The surface this nanobody covers on bacterial ribosome-binding factor A is a stretch of beta strands and their adjoining loops, flanked by helices. It offers a mix of nonpolar side chains, small polar ones and exposed backbone.

Target sequence: MFNRSEKVAEAIHELVSGLIVKGMKDPRIGFITITGVKVTDDIRQATIYYTVMGDDEARVSTARGLASATGFLRREIGKQLRLKFAPELHFKYDQSIEYGNRIDQLLKEIETEKGSDD

Starting nanobody: EVQLVESGGGLVQPGGSLTLSCAASGFTVSSYQMAWYRQAPGKKRELVAGIYSDGSTYYMDSVKGRFTISRDNAKNSVYLQMNSLRAEDTAVYYCATVLITRPGSFLHDVFLLWGQGTLVTVSS

The two are predicted to dock like this:
């Protein structure tokens, strides 16, 4: 059971994920994953969450590439989803991936300590 | 039960070749982007190669032309063919993916899943 903004968010997630894989030709965009999309109730703003596999340089470079691609992506979203107003796009790095990695590393540290004598 | 299991590591001389395998269970590899990372002693893990769901590939500069990532959807597996190996390729190699439990929702859970790793040693 989804309201209108949630349905639009799901559609944006699928569309942007596909466009990044097959449609975009910006070498600054690294090995990216779109992790979620939030759309305001009036469908005027969309926050697109993402991660980048790689180092901090890949993250910075990807942010620059996404900033350059915002106009193209906004136009495709409005066109393909047949929206009266294409929402403004805001790309935000997904901080939740860093929490998952930290928990995984802590579990590995516990496992290593448990397996060590002394 | 979601896991990744790497295999195929070993000791090899410079200039040699190895094929690493990553068997996935609990999810379909063709639905997610898959990656190989490596970690040398005392260094950070670094992304080596990746493959998107549509088959498009990514390589770090130092392995381009020497390594090839591929996927076998029927075996639910990802491979890394490593040729012209050098001493600096010595590392533990990990298969990885980003899993999303509730796609399209801002209340989502995102996990970076790793295997246990397989050791590659390139030495004379």
């Amino acid at each position: 059971m989804f309201n209108r903004s949630e349905k639009v968010a799901e559609a944006i997630h699928e569309l942007v994920s596909g466009l990044i894989v097959k449609g975009m030709k910006d070498p600054r965009i690294g090995f990216i994953t779109i992790t979620g999309v939030k759309v305001t109730d009036d469908i005027r703003q969309a926050t697109i969450y993402y991660t980048v596999m790689g180092d901090d340089e890949a993250r910075v470079s990807t942010a620059r590439g996404l900033a350059s691609a915002t106009g193209f992506l906004r136009r495709e979203i409005g066109k393909q989803l047949r929206l009266k107003f294409a929402p403004e796009l805001h790309f935000k790095y997904d901080q939740s991936i860093e929490y998952g990695n930290r928990i995984d590393q802590l579990l590995k540290e516990i496992e290593t300590e448990k397996g060590s004598d002394d | 039960e979601v896991q990744l299991v790497e295999s195929g590591g070993g000791l090899v001389q410079p200039g040699g070749s190895l094929t690493l395998s990553c068997a996935a269970s609990g999810f379909t590899v063709s639905s997610y982007q898959m990656a190989w990372y490596r970690q040398a002693p005392g260094k950070k893990r670094e992304l080596v190669a990746g493959i998107y769901s549509d088959g498009s590939t990514y390589y770090m500069d130092s392995v381009k032309g020497r390594f090839t990532i591929s996927r076998d959807n029927a075996k639910n597996s990802v491979y890394l063919q490593m040729n012209s190996l050098r001493a600096e390729d010595t590392a533990v190699y990990y298969c990885a993916t980003v899993l999303i439990t509730r796609p399209g929702s801002f209340l989502h859970d995102v996990f970076l899943l790793w295997g246990q790793g397989t050791l590659v040693t390139v030495s004379s």

The structures and outcomes described here are all computed, from predicted complexes assessed at their interface, and none is measured. Residues are numbered sequentially along each chain, not by an antibody scheme. Each round mutates the baseline, the best binder so far, in one or more of its three binding loops, CDR1, CDR2 and CDR3.

Round 1 changes P to S at position 103, in CDR3. This variant is predicted to bind about as tightly as the baseline. Neither residue makes a lasting contact with the target, and the loop appears not to need proline's rigidity here. The starting design remains the baseline.

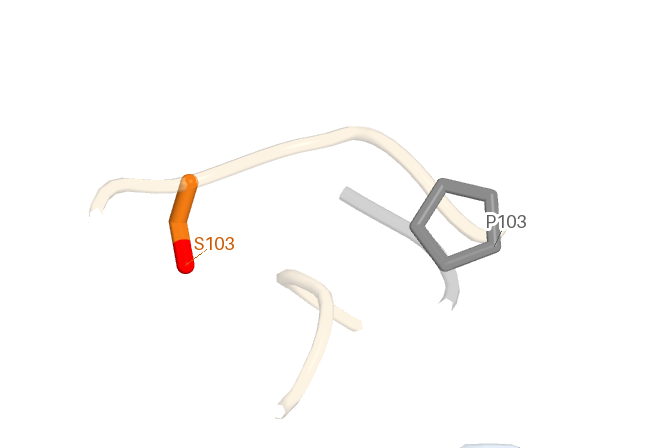
P to S at position 103, with the old binder overlaid on the new pose: old side chain gray, new orange, and target residues blue, though none is near enough to appear here. Only one of the repeated predictions is pictured each time, with dashes for its possible hydrogen bonds; only those that persist from model to model count as bonds in the text.

Round 2 changes S to T at position 56, in CDR2. Following this mutation, modelled binding is about as strong as before. Serine only grazes target V21, whereas threonine, with its extra methyl group, rests against it. The binder also shifts its position, and the mutation is not kept.

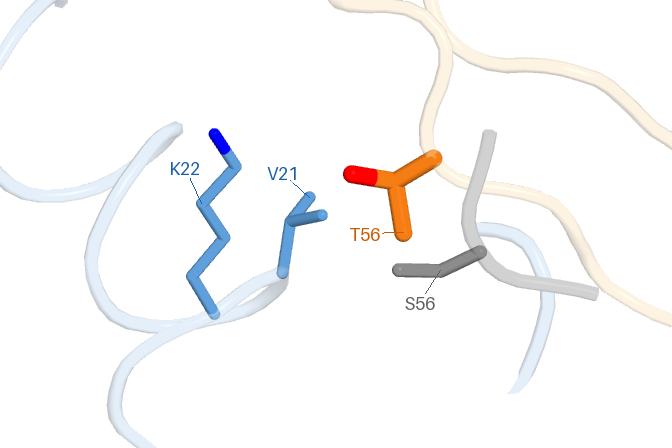
S to T at position 56, beside target V21 and K22.

Round 3 changes D to T at position 54, also in CDR2. Compared with the baseline, it ranks about equally for predicted binding. Aspartate skims target V21 and K22, while threonine settles against K22. Trading a charge for closer packing brings no evident benefit, so aspartate stays.

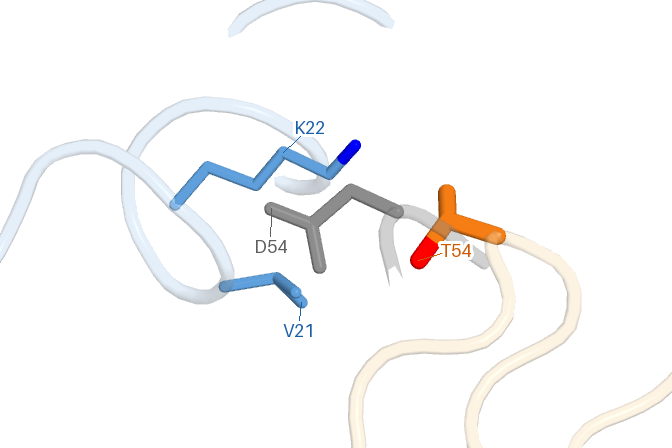
D to T at position 54, beside target V21 and K22.

Round 4 changes L to F at position 112, in CDR3. The prediction is essentially no change in binding. The larger aromatic side chain presses on target M53 and I97, which leucine scarcely reaches. The binder moves as well, perhaps offsetting the added contact, and the baseline stands.

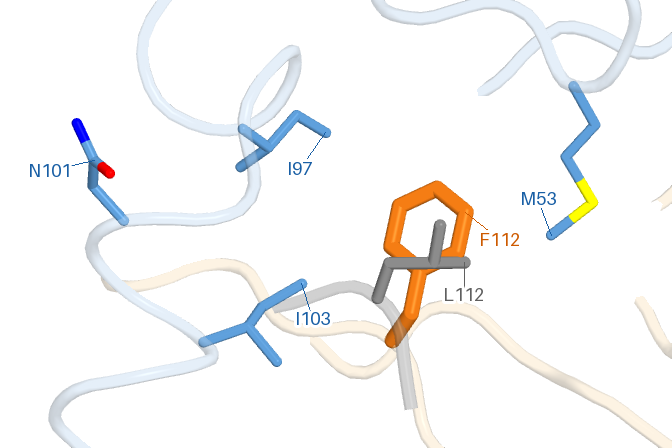
L to F at position 112, with target M53, I97, N101 and I103.

Round 5 pairs Y to N at position 52 with D to S at position 54. The variant is expected to bind about as well as the baseline. Asparagine keeps tyrosine's contact with target F31, but loses target V21 and a hydrogen bond to the target's I32 backbone. Serine remains as peripheral as aspartate. The binder shifts and sheds some packing on target T33 and M53, so the contacts do not explain the even result. Neither mutation is kept.

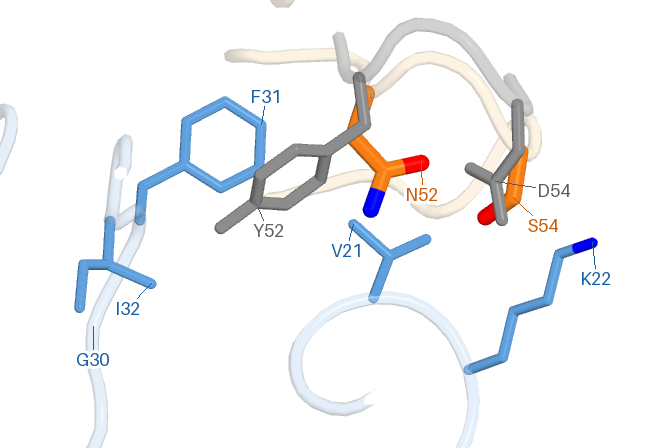
Y to N at position 52 and D to S at position 54, with target V21, K22, F31 and I32.

Round 6 combines S to T at position 56 with L to M at position 112. This variant is predicted to bind more tightly than the baseline. Threonine again meets target V21, and methionine lies against target M53 and I97. Its flexible chain may fit there better than branched leucine or rigid phenylalanine. Threonine alone made little difference, but methionine is untested alone, so the gain may need both. Both carry forward.

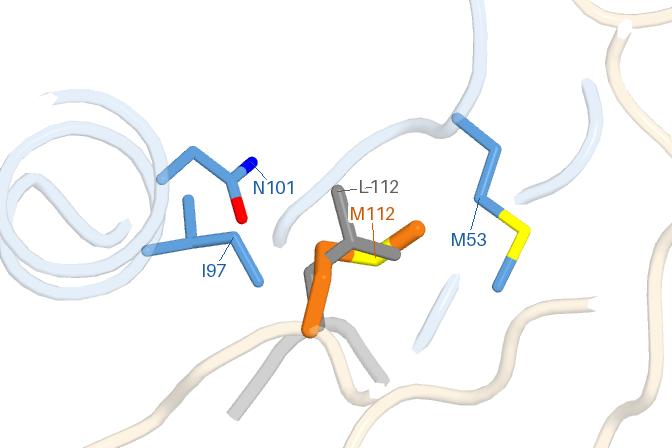
L to M at position 112, with target M53, I97 and N101.

Round 7 changes D to I at position 54. After this mutation, computed binding is about as strong as before. In the current baseline, aspartate forms a salt bridge with target K22, while isoleucine packs against target V21 and K22. Nonpolar contact may compensate for the lost charge pair. Aspartate is retained.

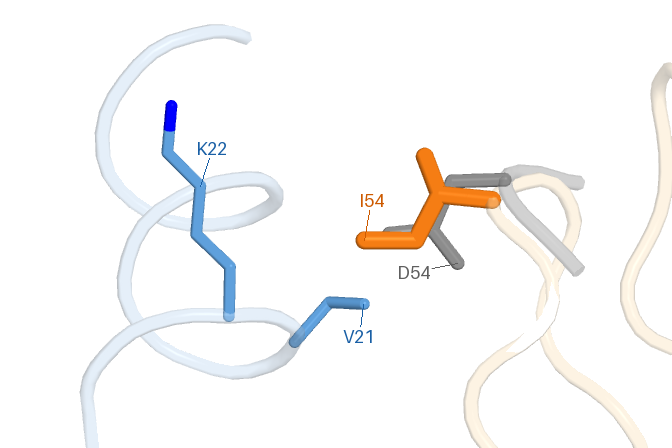
D to I at position 54, beside target V21 and K22.

Round 8 changes F to V at position 111, in CDR3. Against the baseline, it ranks far lower for predicted binding. Phenylalanine only brushes target I97, yet the valine variant cannot be placed on the target with confidence. So slight a contact does not explain the loss, though the larger residue may support the loop's shape. Phenylalanine stays.

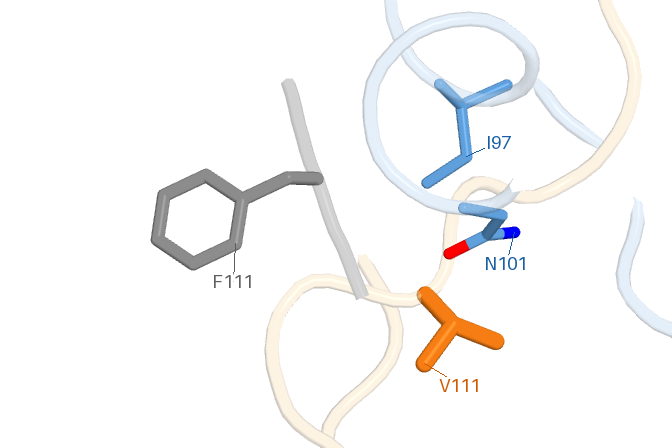
F to V at position 111, overlaid on the earlier design's pose, with target I97 and N101.

Round 9 changes V to W at position 98, in CDR3. The predicted effect on binding is a loss. Valine sits against target M53. Tryptophan also reaches target T33, T51 and I97 and hydrogen-bonds to T33, but binder I100 loses its contact with target T35. The bulky ring may crowd its neighbours despite touching more of the target, and it is set aside.

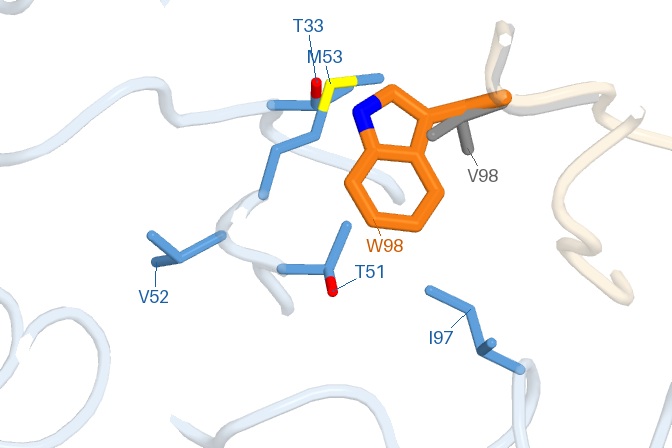
V to W at position 98, with target T33, T51, M53 and I97.

Round 10 changes L to P at position 107, in CDR3. The variant is expected to bind more strongly than the baseline. Neither residue steadily touches the target, but neighbouring binder F106 gains packing on target G36 and V37. Proline restricts the backbone and may hold that ring against the strand. It joins the baseline.

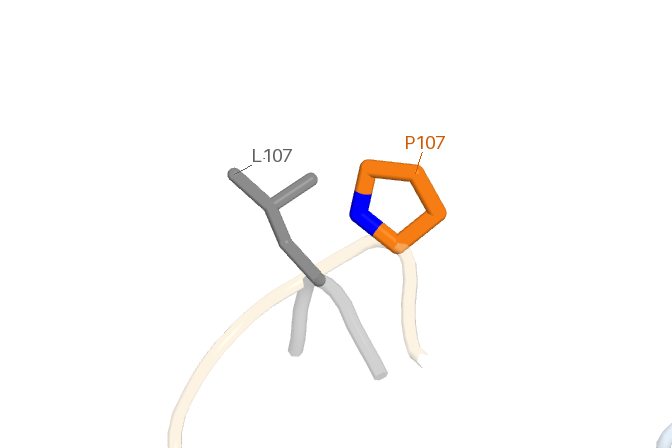
L to P at position 107, with no target residue near enough to be drawn.

Round 11 changes V to H at position 110, in CDR3. This variant is predicted to bind far less tightly. Both residues contact target T35 and I97. Histidine adds a hydrogen bond to the target's T35 backbone, but valine's backbone hydrogen bond to target S96 disappears, and binder A35 parts from target M53. The site seems to prefer a compact nonpolar residue, and valine remains.

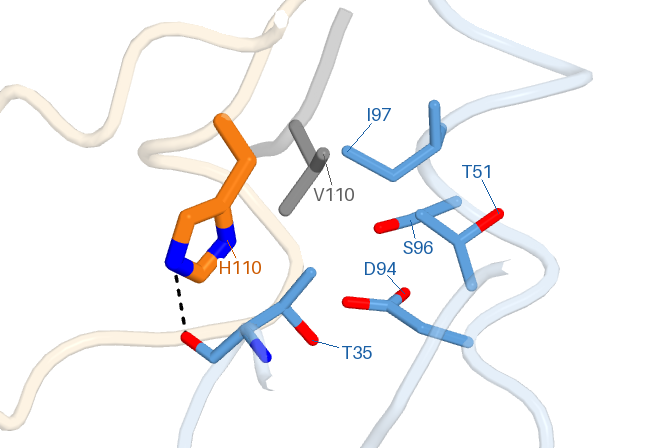
V to H at position 110, with target T35, D94, S96 and I97.

Round 12 pairs Y to E at position 52 with T to W at position 56. Following these mutations, modelled binding is far weaker. Tyrosine contacts target V21, F31 and the I32 backbone, and threonine contacts V21, but the variant yields no reliable arrangement for comparison. Either charge or bulk beside this nonpolar patch could be responsible. Both mutations are dropped.

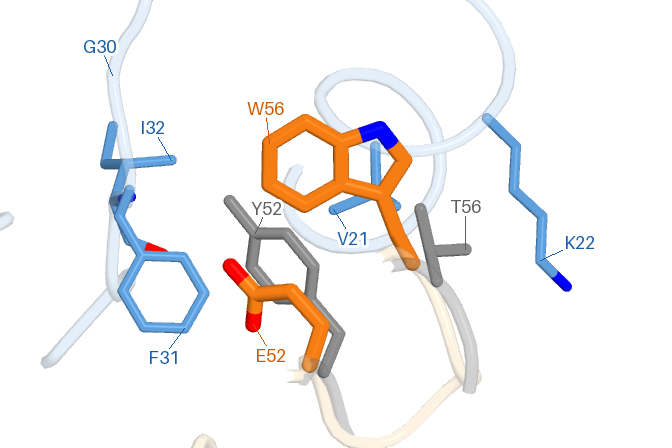
Y to E at position 52 and T to W at position 56, with target V21, K22, F31 and I32.

Round 13 combines H to Q at position 108 with V to N at position 110. Measured against the baseline prediction, the pair ranks lower for computed binding. Glutamine gives up histidine's packing on target T35 and hydrogen bond to target D94. Asparagine still touches target I97 and bonds to the T35 backbone, but loses valine's T35 packing and S96 bond. Binder A35 and F106 also lose contacts. Position 110 echoes round 11, although either mutation could contribute, and neither is kept.

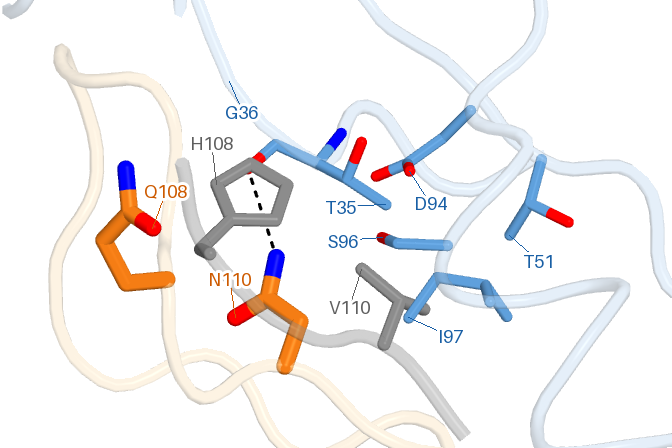
H to Q at position 108 and V to N at position 110, with target T35, D94, S96 and I97.

Round 14 changes Q to N at position 33, in CDR1. The prediction is a large gain in binding. Both amides touch target F31 and hydrogen-bond to target T33 and the I32 backbone. Asparagine no longer packs against T33, and binder H108 leaves target T35. However, binder Y52 gains packing on target I32 and a hydrogen bond to the target's G30 backbone. Being one carbon shorter, asparagine may let the neighbouring loop settle closer. It carries forward.

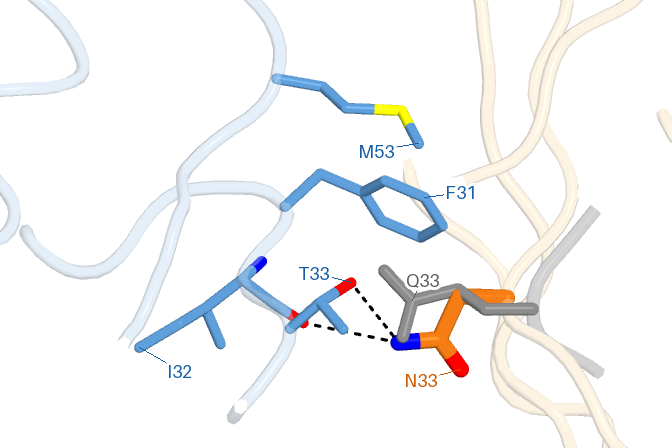
Q to N at position 33, with target F31, I32, T33 and M53.

Round 15 combines N to Q at position 33 with F to K at position 111. The variant is expected to bind far more weakly than the baseline. Glutamine regains its packing on target T33, while binder Y52 loses its packing on target I32. Lysine touches target G100, as phenylalanine now does, and adds a salt bridge to target D104. Undoing round 14 could account for the loss, so lysine's own effect is unclear. The baseline holds.

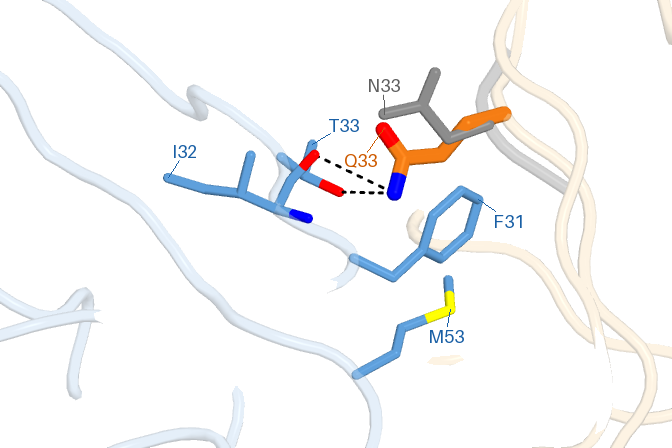
N to Q at position 33, with target F31, I32, T33 and M53.

Round 16 changes I to Y at position 100, in CDR3. This variant is predicted to bind about as tightly as the baseline. Tyrosine keeps isoleucine's contact with target T35 and extends to target H13 and T33. Binder H108 regains target T35, while binder L47 loses target G54. These changes seem to balance, and isoleucine stays.

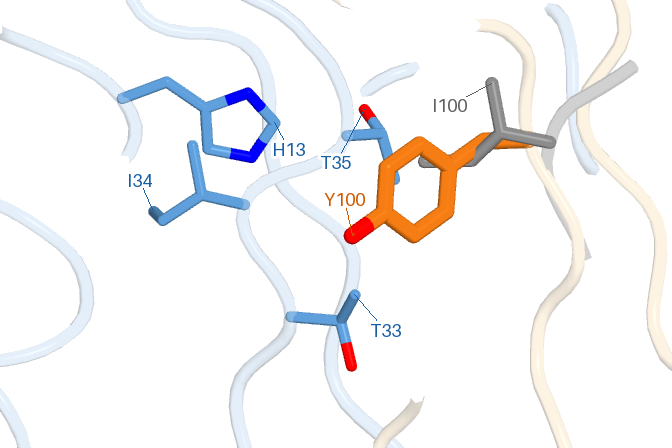
I to Y at position 100, with target H13, T33, I34 and T35.

The best design overall comes from round 14 and is predicted, with a confidently modelled interface, to bind far better than the start. It carries Q to N at position 33, S to T at position 56, L to P at position 107 and L to M at position 112.

Final nanobody: EVQLVESGGGLVQPGGSLTLSCAASGFTVSSYNMAWYRQAPGKKRELVAGIYSDGTTYYMDSVKGRFTISRDNAKNSVYLQMNSLRAEDTAVYYCATVLITRPGSFPHDVFMLWGQGTLVTVSS

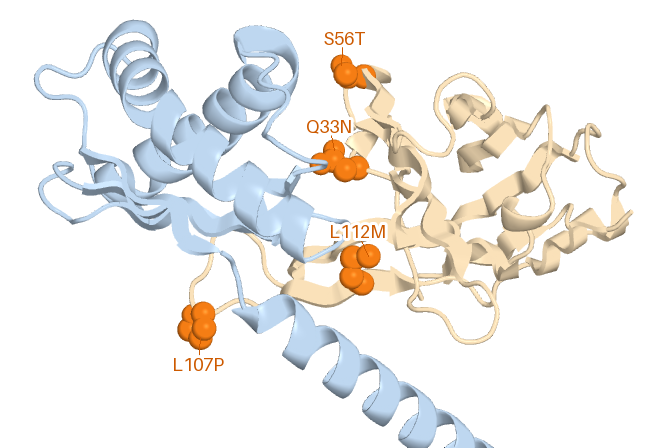
The final complex, with the target pale blue, the binder pale orange and side chains that differ from the start as orange spheres.

For this target, the predictions favor a short amide at binder position 33, hydrogen-bonded to the target strand at I32 and T33. Binder Y52 and Y58 cover target F31 nearby, T56 meets target V21, and position 54 tolerates varied side chains. Around target M53, they favor a compact V98 and a flexible, nonpolar M112 (tested together with T56), alongside binder A35 and framework residues Y37 and L47. Elsewhere in CDR3, they favor proline at 107 beside an aromatic F106, a small nonpolar residue at 110, and keeping H108 and F111. They argue against tryptophan at 98, polar replacements at 110, valine at 111, and glutamate at 52 combined with tryptophan at 56. Throughout, extra contacts alone do not ensure better predicted binding, so judge each side chain also by what happens to its neighbours.